# Fitting a nanobody to a yeast single-stranded DNA-binding protein

How does a binder grip a surface where a few hydrophobic side chains lie among many charged and polar ones? It must cover the greasy groups without stranding the others away from water. That is the problem on this site, made mostly of β-strands, in a single-stranded DNA-binding protein from Saccharomycetales. All structures and binding effects here are inferred by computation, not observed in experiments.

Target sequence: MLRSSLRSFSTSVVRPSFARVSILGTVGNVNFRETKDGVKFINYSLAVDRYAPTEEDGKTTDWFNVSVFDEKQIAAFEKFLKPGVQLLVDADARQRVVADESSDSKYTLTSLKQRHFDVVRYAKRTPTEEEETE

Starting nanobody: EVQLVESGGGVVQPGGSLRLSCAASGFFFSDAYMYWYRQAAGIERELIARINPSGSIKYVDSVKGRFTISRDNSENTMYLQMNSLRAEDTGLYYCAAIAFDFGIEDYYEYWGQGTLVTVSS

Folding the sequences together gives this model.
Amino acid sequence: MLRSSLRSFSTSVVRPSFARVSILGTVGNVNFRETKDGVKFINYSLAVDRYAPTEEDGKTTDWFNVSVFDEKQIAAFEKFLKPGVQLLVDADARQRVVADESSDSKYTLTSLKQRHFDVVRYAKRTPTEEEETE
Amino acid sequence: EVQLVESGGGVVQPGGSLRLSCAASGFFFSDAYMYWYRQAAGIERELIARINPSGSIKYVDSVKGRFTISRDNSENTMYLQMNSLRAEDTGLYYCAAIAFDFGIEDYYEYWGQGTLVTVSS
């Protein structure tokens, strides 16, 4: 019997399809993470408010989870990224279907990999203001 | 299946040179943080060099100036050029990788089986 051992994703570097998103949103939770070998990465959430007339308040918030692996962007985010910052983010999108133990339900999770960002509005408490006023 | 396969180890005289290779498969090599570790008999495995996806490189002091790490993303292969070899460079040399997977918002760590380098005095 021949071994059929090696059908990993060893396929080509060419990618005929992709999914990308652009999000203008407000930063929620920020998680600065590090591998055991000291490689830094960031997971954060981005809130997008939208009109939702069927909701009690006439609005709802969509939350997106964003991961940052680019070393230069991480260094920048370490200086200012906190809840309340407003960003324009470009990201790669991937979905994963997660099944319940019973297989009664499935969840679609969307994960984003940050490609680029622009700061639209910084959060309060800039370093300049801190030094002169309390 | 992820594989890291080292090659190029052997026996060499002090002052000699060897070039190690690490062939990678089963993950996106160009996005990975790649590492060389070594382990001498009876000692913990130690980091000796790393190369980031951007090409940024770090060495430990004991190999700086003598060893050169590089990567070829088109061949999914990392290299270690070892010059001016010393007896204390003897050991098992491992390839390792940190591969981020934004679909799980986390990372994986992979290891090769190692290639033996012997510097005989």

Numbering runs sequentially along each chain, not by an antibody scheme. Each candidate is compared with the parent sequence, the best design so far.

## Tyr33Leu/Gly103Thr/Tyr107Phe

Tyr33, in the binder's CDR1 loop, touches target Val39. In CDR3, the Gly103 backbone hydrogen-bonds to target Arg96 and Ser111, and Tyr107 rests against Thr35 and Phe41. What happens when all three change?

Prediction: The modelled interaction gets weaker. Leu33 keeps target Val39, Thr103 meets Leu109, and Phe107 keeps only Phe41. The binder shifts, gaining salt bridges but losing other contacts, and no single substitution can be blamed.

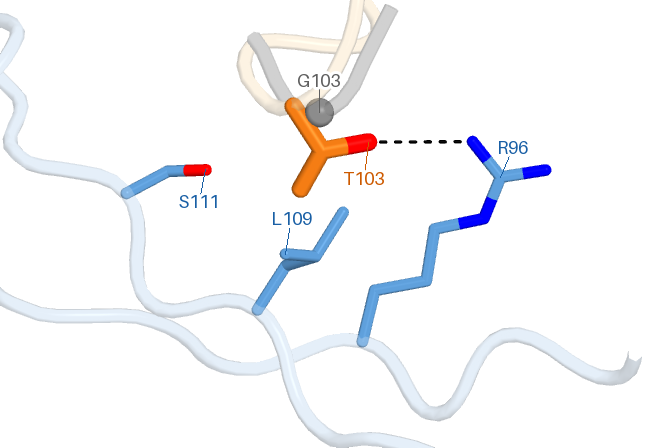
Gly103Thr near target Arg96, Leu109 and Ser111, with the parent overlaid on the new pose (old side chain gray, new orange, target blue). Dashes in these pictures mark polar contacts in a single prediction; the text counts only contacts that most of the models share.

## Gly103Leu

Can leucine alone replace this glycine, whose backbone bonds to target Arg96 and Ser111?

Prediction: Predicted binding is reduced. Leu103 lies against target Arg94 and keeps the Arg96 bond, but the Ser111 bond disappears, as does binder Asp101's salt bridge to Arg94. In this parent, the new packing may not repay those losses.

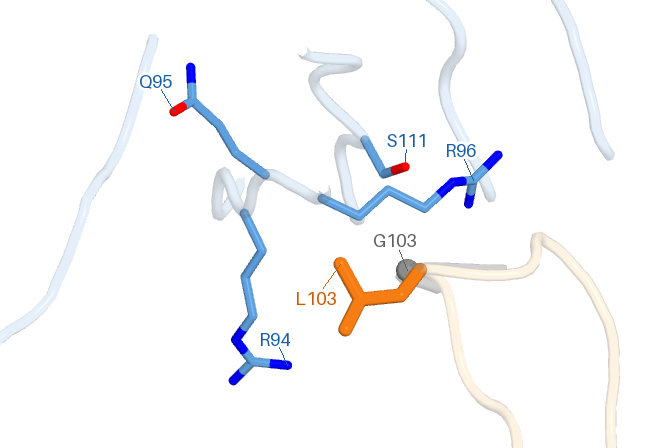
Gly103Leu beside target Arg94, Gln95, Arg96 and Ser111.

## Asn52Trp

Asn52 in CDR2 hydrogen-bonds to target Glu71. How does a large aromatic ring fare there?

Prediction: The calculation strongly disfavors it and finds no reliable bound arrangement. The bulky ring may be hard to accommodate in this parent.

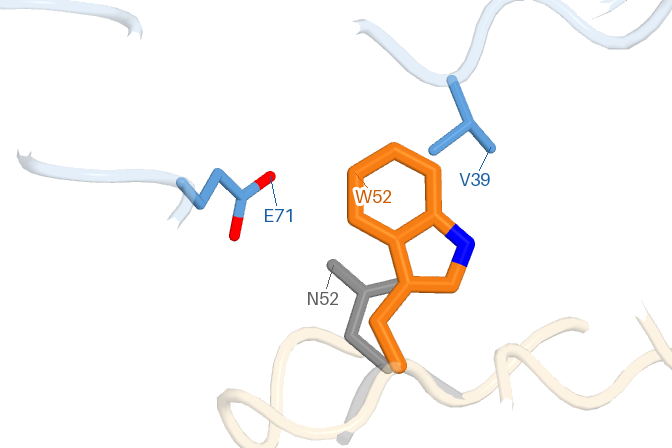
Asn52Trp overlaid on the parent pose near target Val39 and Glu71.

## Phe100Glu/Phe102Thr/Asp106Trp

In CDR3, Phe100 covers target Thr35, Val39, Phe41 and Phe69, Phe102 nestles between Phe69 and neighboring strands, and Asp106 pairs with Arg33. What follows from changing the character of all three?

Prediction: The modelled interaction gets much weaker, with no dependable placement. Removing two rings and a salt bridge probably costs too much, though their shares cannot be separated.

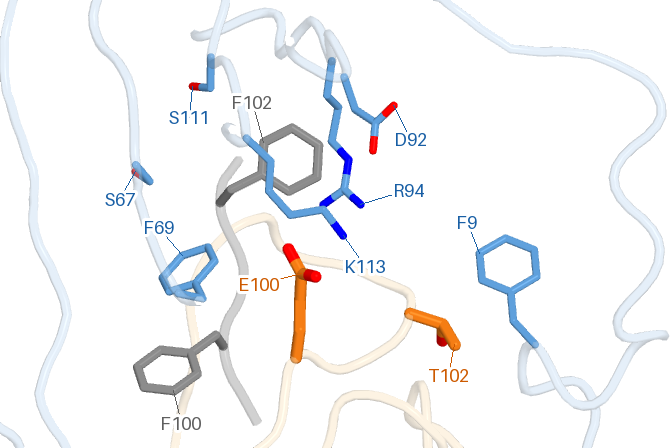
Phe100Glu/Phe102Thr overlaid on the parent pose near target Phe69, Arg94 and Ser111.

## Phe102Ile

Phe102 contacts target Phe69, Asp92 through Arg94, and Ser111 through Lys113, with a backbone hydrogen bond to Ser111. Will another hydrophobic residue serve?

Prediction: Isoleucine is predicted to impair binding severely, and no clear pose emerges. A branched chain may not fill the space as a flat ring does.

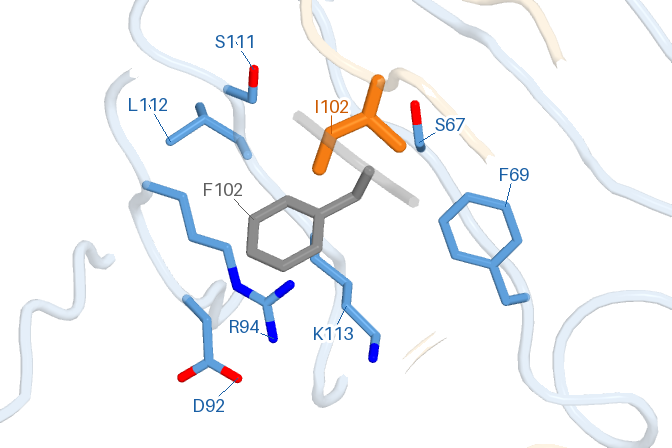
Phe102Ile among target Phe69, Arg94, Ser111 and Lys113.

## Ser54Gly

Ser54 in CDR2 only grazes target Glu71. Does removing its side chain matter?

Prediction: Predicted binding is greatly reduced, and the pose becomes uncertain. So faint a contact does not explain this, although glycine might loosen the loop.

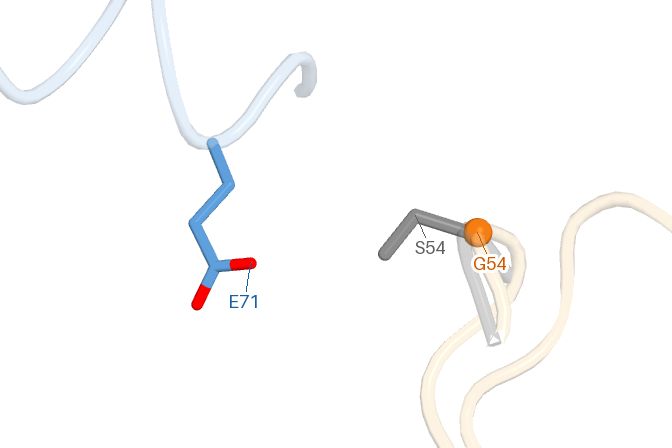
Ser54Gly overlaid on the parent pose near target Glu71.

## Tyr107Val

Tyr107 lies across target Thr35 and Phe41. What does the smaller valine do?

Prediction: It is heavily disfavored by the calculation, which cannot place the binder reliably. Valine is probably too short to cover this patch.

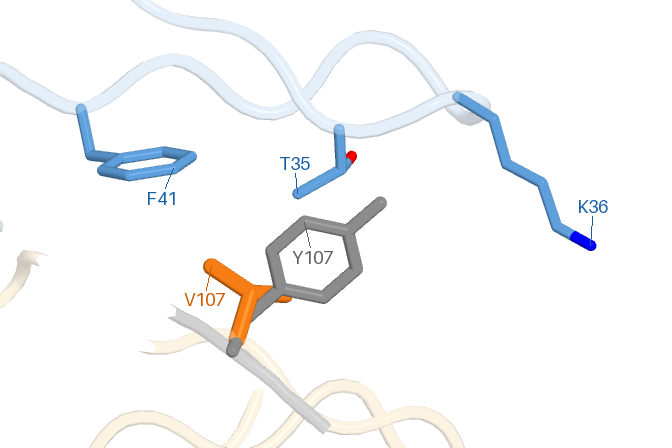
Tyr107Val overlaid on the parent pose near target Thr35, Lys36 and Phe41.

## Glu109Gln

Glu109 in CDR3 forms a salt bridge with target Lys36 but also sits near the negative Asp37. Which way does neutralizing it tip the balance?

Prediction: The modelled interaction gets weaker, without a settled pose. In this parent, the attraction may outweigh the repulsion.

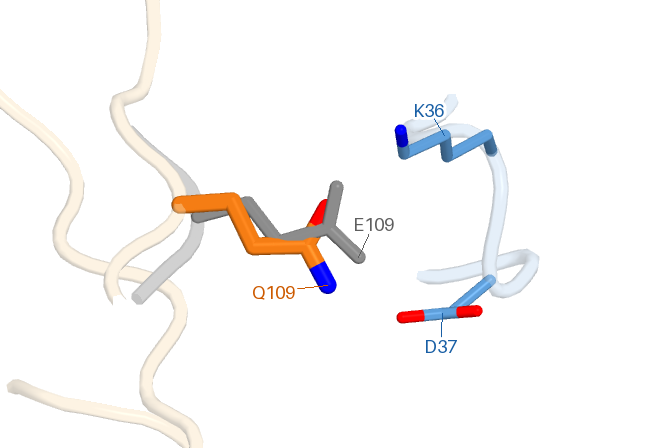
Glu109Gln beside target Lys36 and Asp37.

## Glu105Arg

Glu105 in CDR3 makes a backbone hydrogen bond to target Arg33. What does reversing its charge do?

Prediction: Predicted binding is improved, and this candidate becomes the parent sequence. Arg105 makes a backbone hydrogen bond to target Asn43 and lies along Asn43 and Asn65, while binder Gly103 releases Arg96. The long, polar-tipped side chain plausibly suits these neutral amides.

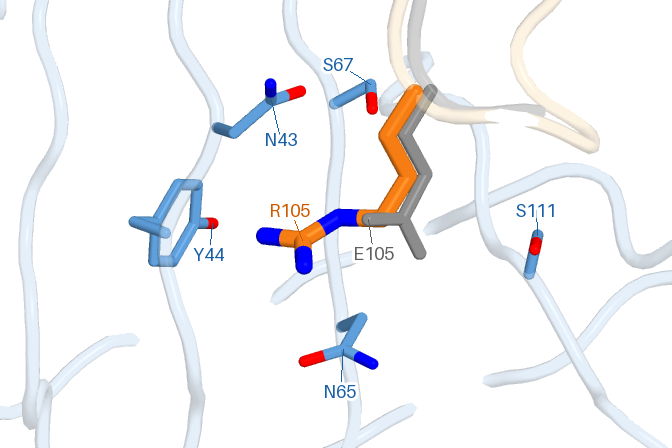
Glu105Arg near target Asn43, Asn65 and Ser67.

## Phe100Met/Arg105Met/Tyr107Trp

Phe100 and Tyr107 share target Thr35 and Phe41, while Arg105 meets Asn43 and Asn65. How do two methionines and a larger ring compare?

Prediction: Together they are predicted to impair binding greatly. Without a trustworthy pose, the loss cannot be traced to particular contacts.

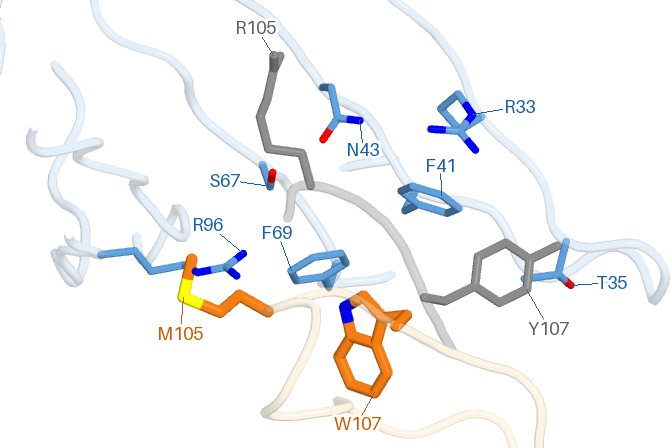
Arg105Met/Tyr107Trp overlaid on the parent pose near target Thr35, Phe41 and Asn43.

## Phe28Thr

Phe28 in CDR1 has no consistent target contact. Does threonine make a difference?

Prediction: Predicted binding is essentially unchanged, and the parent keeps Phe28. Threonine finds no lasting partner either, suggesting that the position lies outside the interface.

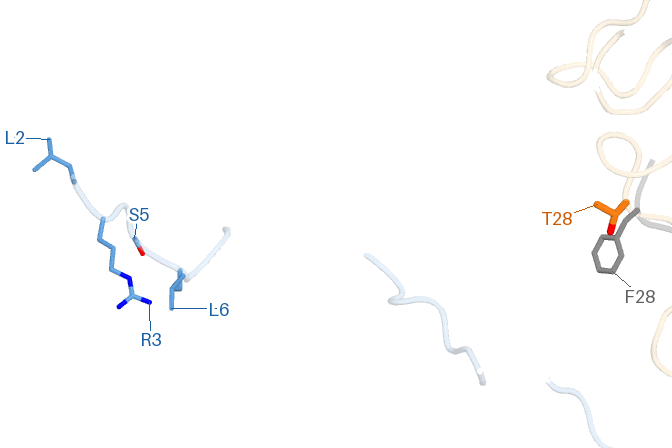
Phe28Thr with target Leu2, Arg3, Ser5 and Leu6.

## Phe102Trp

Phe102 now touches target Phe69, Arg94 and Ser111 through Lys113. What comes of enlarging its ring?

Prediction: The modelled interaction gets far weaker. Trp102 gains target Asp92 but loses Leu112, and binder Asp101 switches its salt bridge from Arg94 to Arg96. These modest changes hardly explain the drop, though the ring may fit awkwardly.

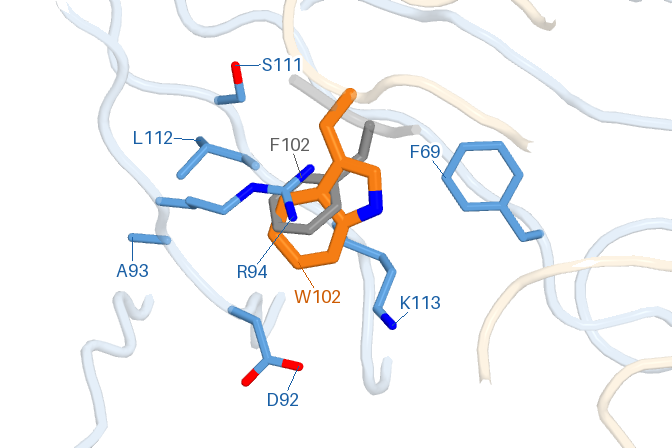
Phe102Trp among target Phe69, Asp92, Arg94 and Leu112.

## Tyr33Gly/Phe100Val/Asp101Trp

Tyr33 and Phe100 both touch target Val39, and Asp101 pairs with Arg94. What if the first two shrink and the third grows?

Prediction: The calculation strongly disfavors the combination and yields no convincing complex. Lost packing and lost charge pairing could both contribute.

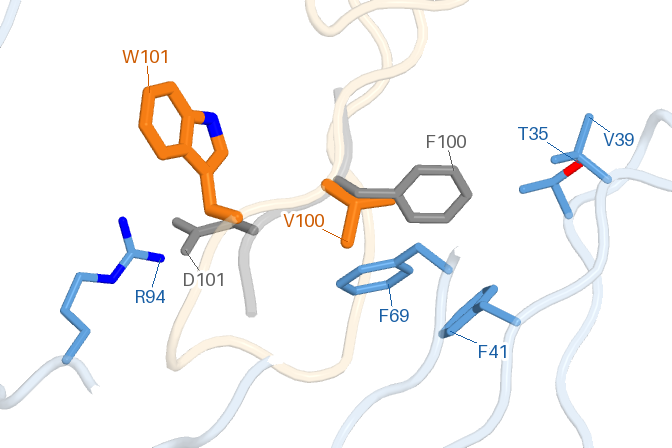
Phe100Val/Asp101Trp overlaid on the parent pose near target Val39, Phe41, Phe69 and Arg94.

## Phe100Leu

Phe100 spans target Thr35, Val39, Phe41 and Phe69. Does this position need a ring?

Prediction: Leucine is predicted to improve binding and joins Arg105 in the parent sequence. It gives up target Thr35 but keeps the hydrophobic partners, while binder Glu109 loses its bridge to Lys36. The contacts alone do not explain the gain; leucine may simply sit more comfortably.

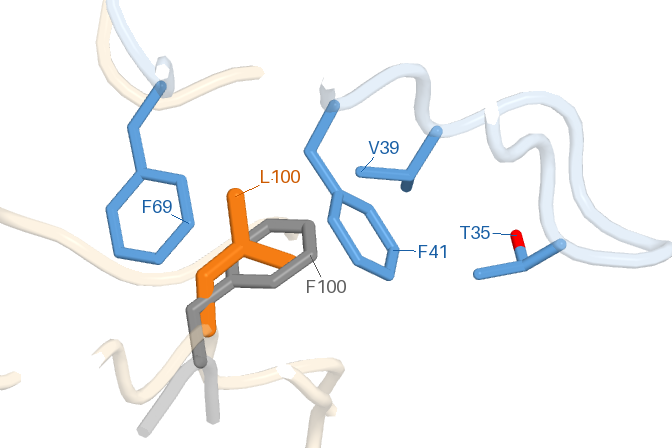
Phe100Leu with target Thr35, Val39, Phe41 and Phe69.

## Phe102Ile alongside Leu100

Phe102 contacts target Phe69, Asp92, Arg94 and Ser111 through Lys113. How does isoleucine fare in the updated parent?

Prediction: Predicted binding is again sharply reduced. Ile102 loses target Asp92, Arg94 and the backbone bond to Ser111. Binder Gly103 also releases Ser111, and Asp101 its salt bridge. With the tryptophan result, this suggests a site closely matched to phenylalanine's shape.

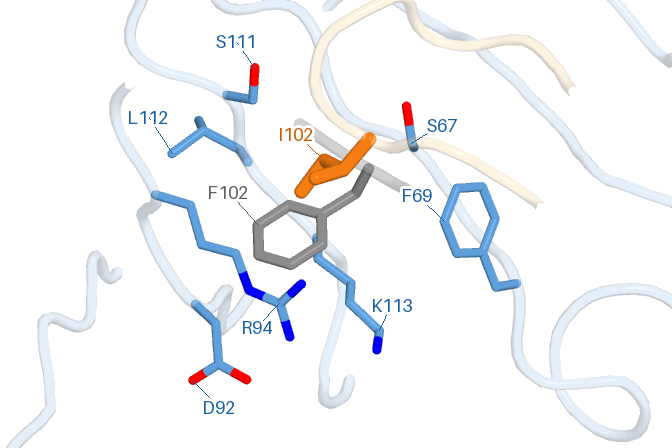
Phe102Ile near target Phe69, Asp92, Arg94 and Ser111.

## Tyr33Leu

Tyr33 now touches target Val39 and hydrogen-bonds to Glu71. Can leucine stand in?

Prediction: The modelled interaction gets much weaker. Leu33 still reaches Val39, but the binder sits differently. Tyrosine's ring and hydroxyl may together help set the orientation.

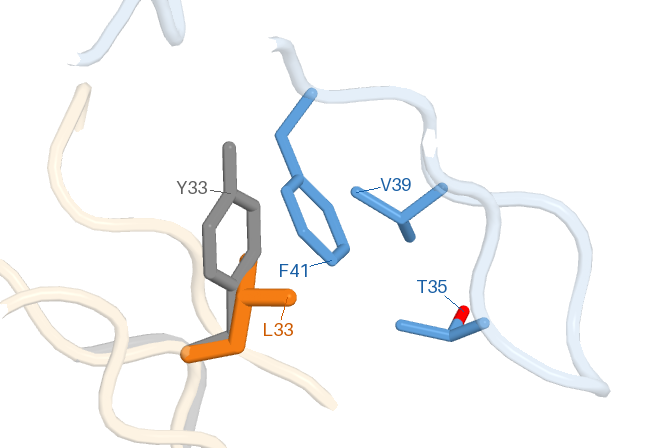
Tyr33Leu near target Thr35, Val39 and Phe41, with the parent overlaid on the new pose.

## Asn52Trp/Ala99Leu/Gly103Leu

Asn52 bonds to target Glu71 and the Gly103 backbone to Ser111, while Ala99 in CDR3 has no regular target partner. What happens when all three grow?

Prediction: The combination is favored by the calculation and is kept. Trp52 lies against target Gly38, Val39 and Glu71, Leu103 meets Arg94, and Leu99 makes no persistent contact. The added packing may outweigh the loss of binder Arg50's hydrogen bond to target Asp37 and of binder Asp101's salt bridge. Asn52Trp and Gly103Leu are each disfavored alone in the starting sequence, so context seems to matter, and no one substitution earns the credit.

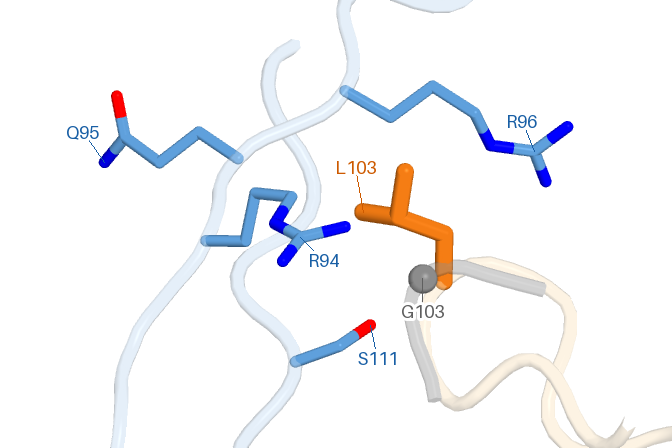
Gly103Leu in the triple substitution, beside target Arg94, Gln95, Arg96 and Ser111.

## What this target wants

The best candidate carries Asn52Trp/Ala99Leu/Phe100Leu/Gly103Leu/Glu105Arg. Its predicted binding is greatly improved over the start, and its interface is modelled with confidence.

Final nanobody: EVQLVESGGGVVQPGGSLRLSCAASGFFFSDAYMYWYRQAAGIERELIARIWPSGSIKYVDSVKGRFTISRDNSENTMYLQMNSLRAEDTGLYYCAAILLDFLIRDYYEYWGQGTLVTVSS

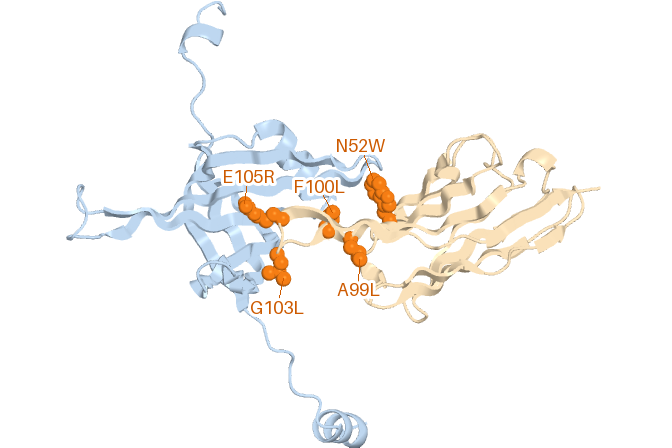
The final complex, with the target pale blue, the binder pale orange and side chains that differ from the start as orange spheres.

The predictions favor an interface carried by CDR3: phenylalanine at 102 against target Phe69, Arg94 and Ser111 through Lys113, leucine at 100 on Val39, Phe41 and Phe69, and tyrosine at 107 over Thr35 and Phe41. At the polar edge they favor arginine at 105 against target Asn43 and Asn65, with binder Asp106 still paired to Arg33.

Elsewhere on the binder, they favor keeping Tyr33, Glu109 and Ser54, which hydrogen-bonds to target Glu71 in the final model. Bulky residues at 52 and 103 are favored only as tested together, alongside Leu99, Leu100 and Arg105. The calculations argue most firmly against resizing Phe102, replacing Tyr33 or Tyr107 with a smaller aliphatic residue, and putting glycine at 54.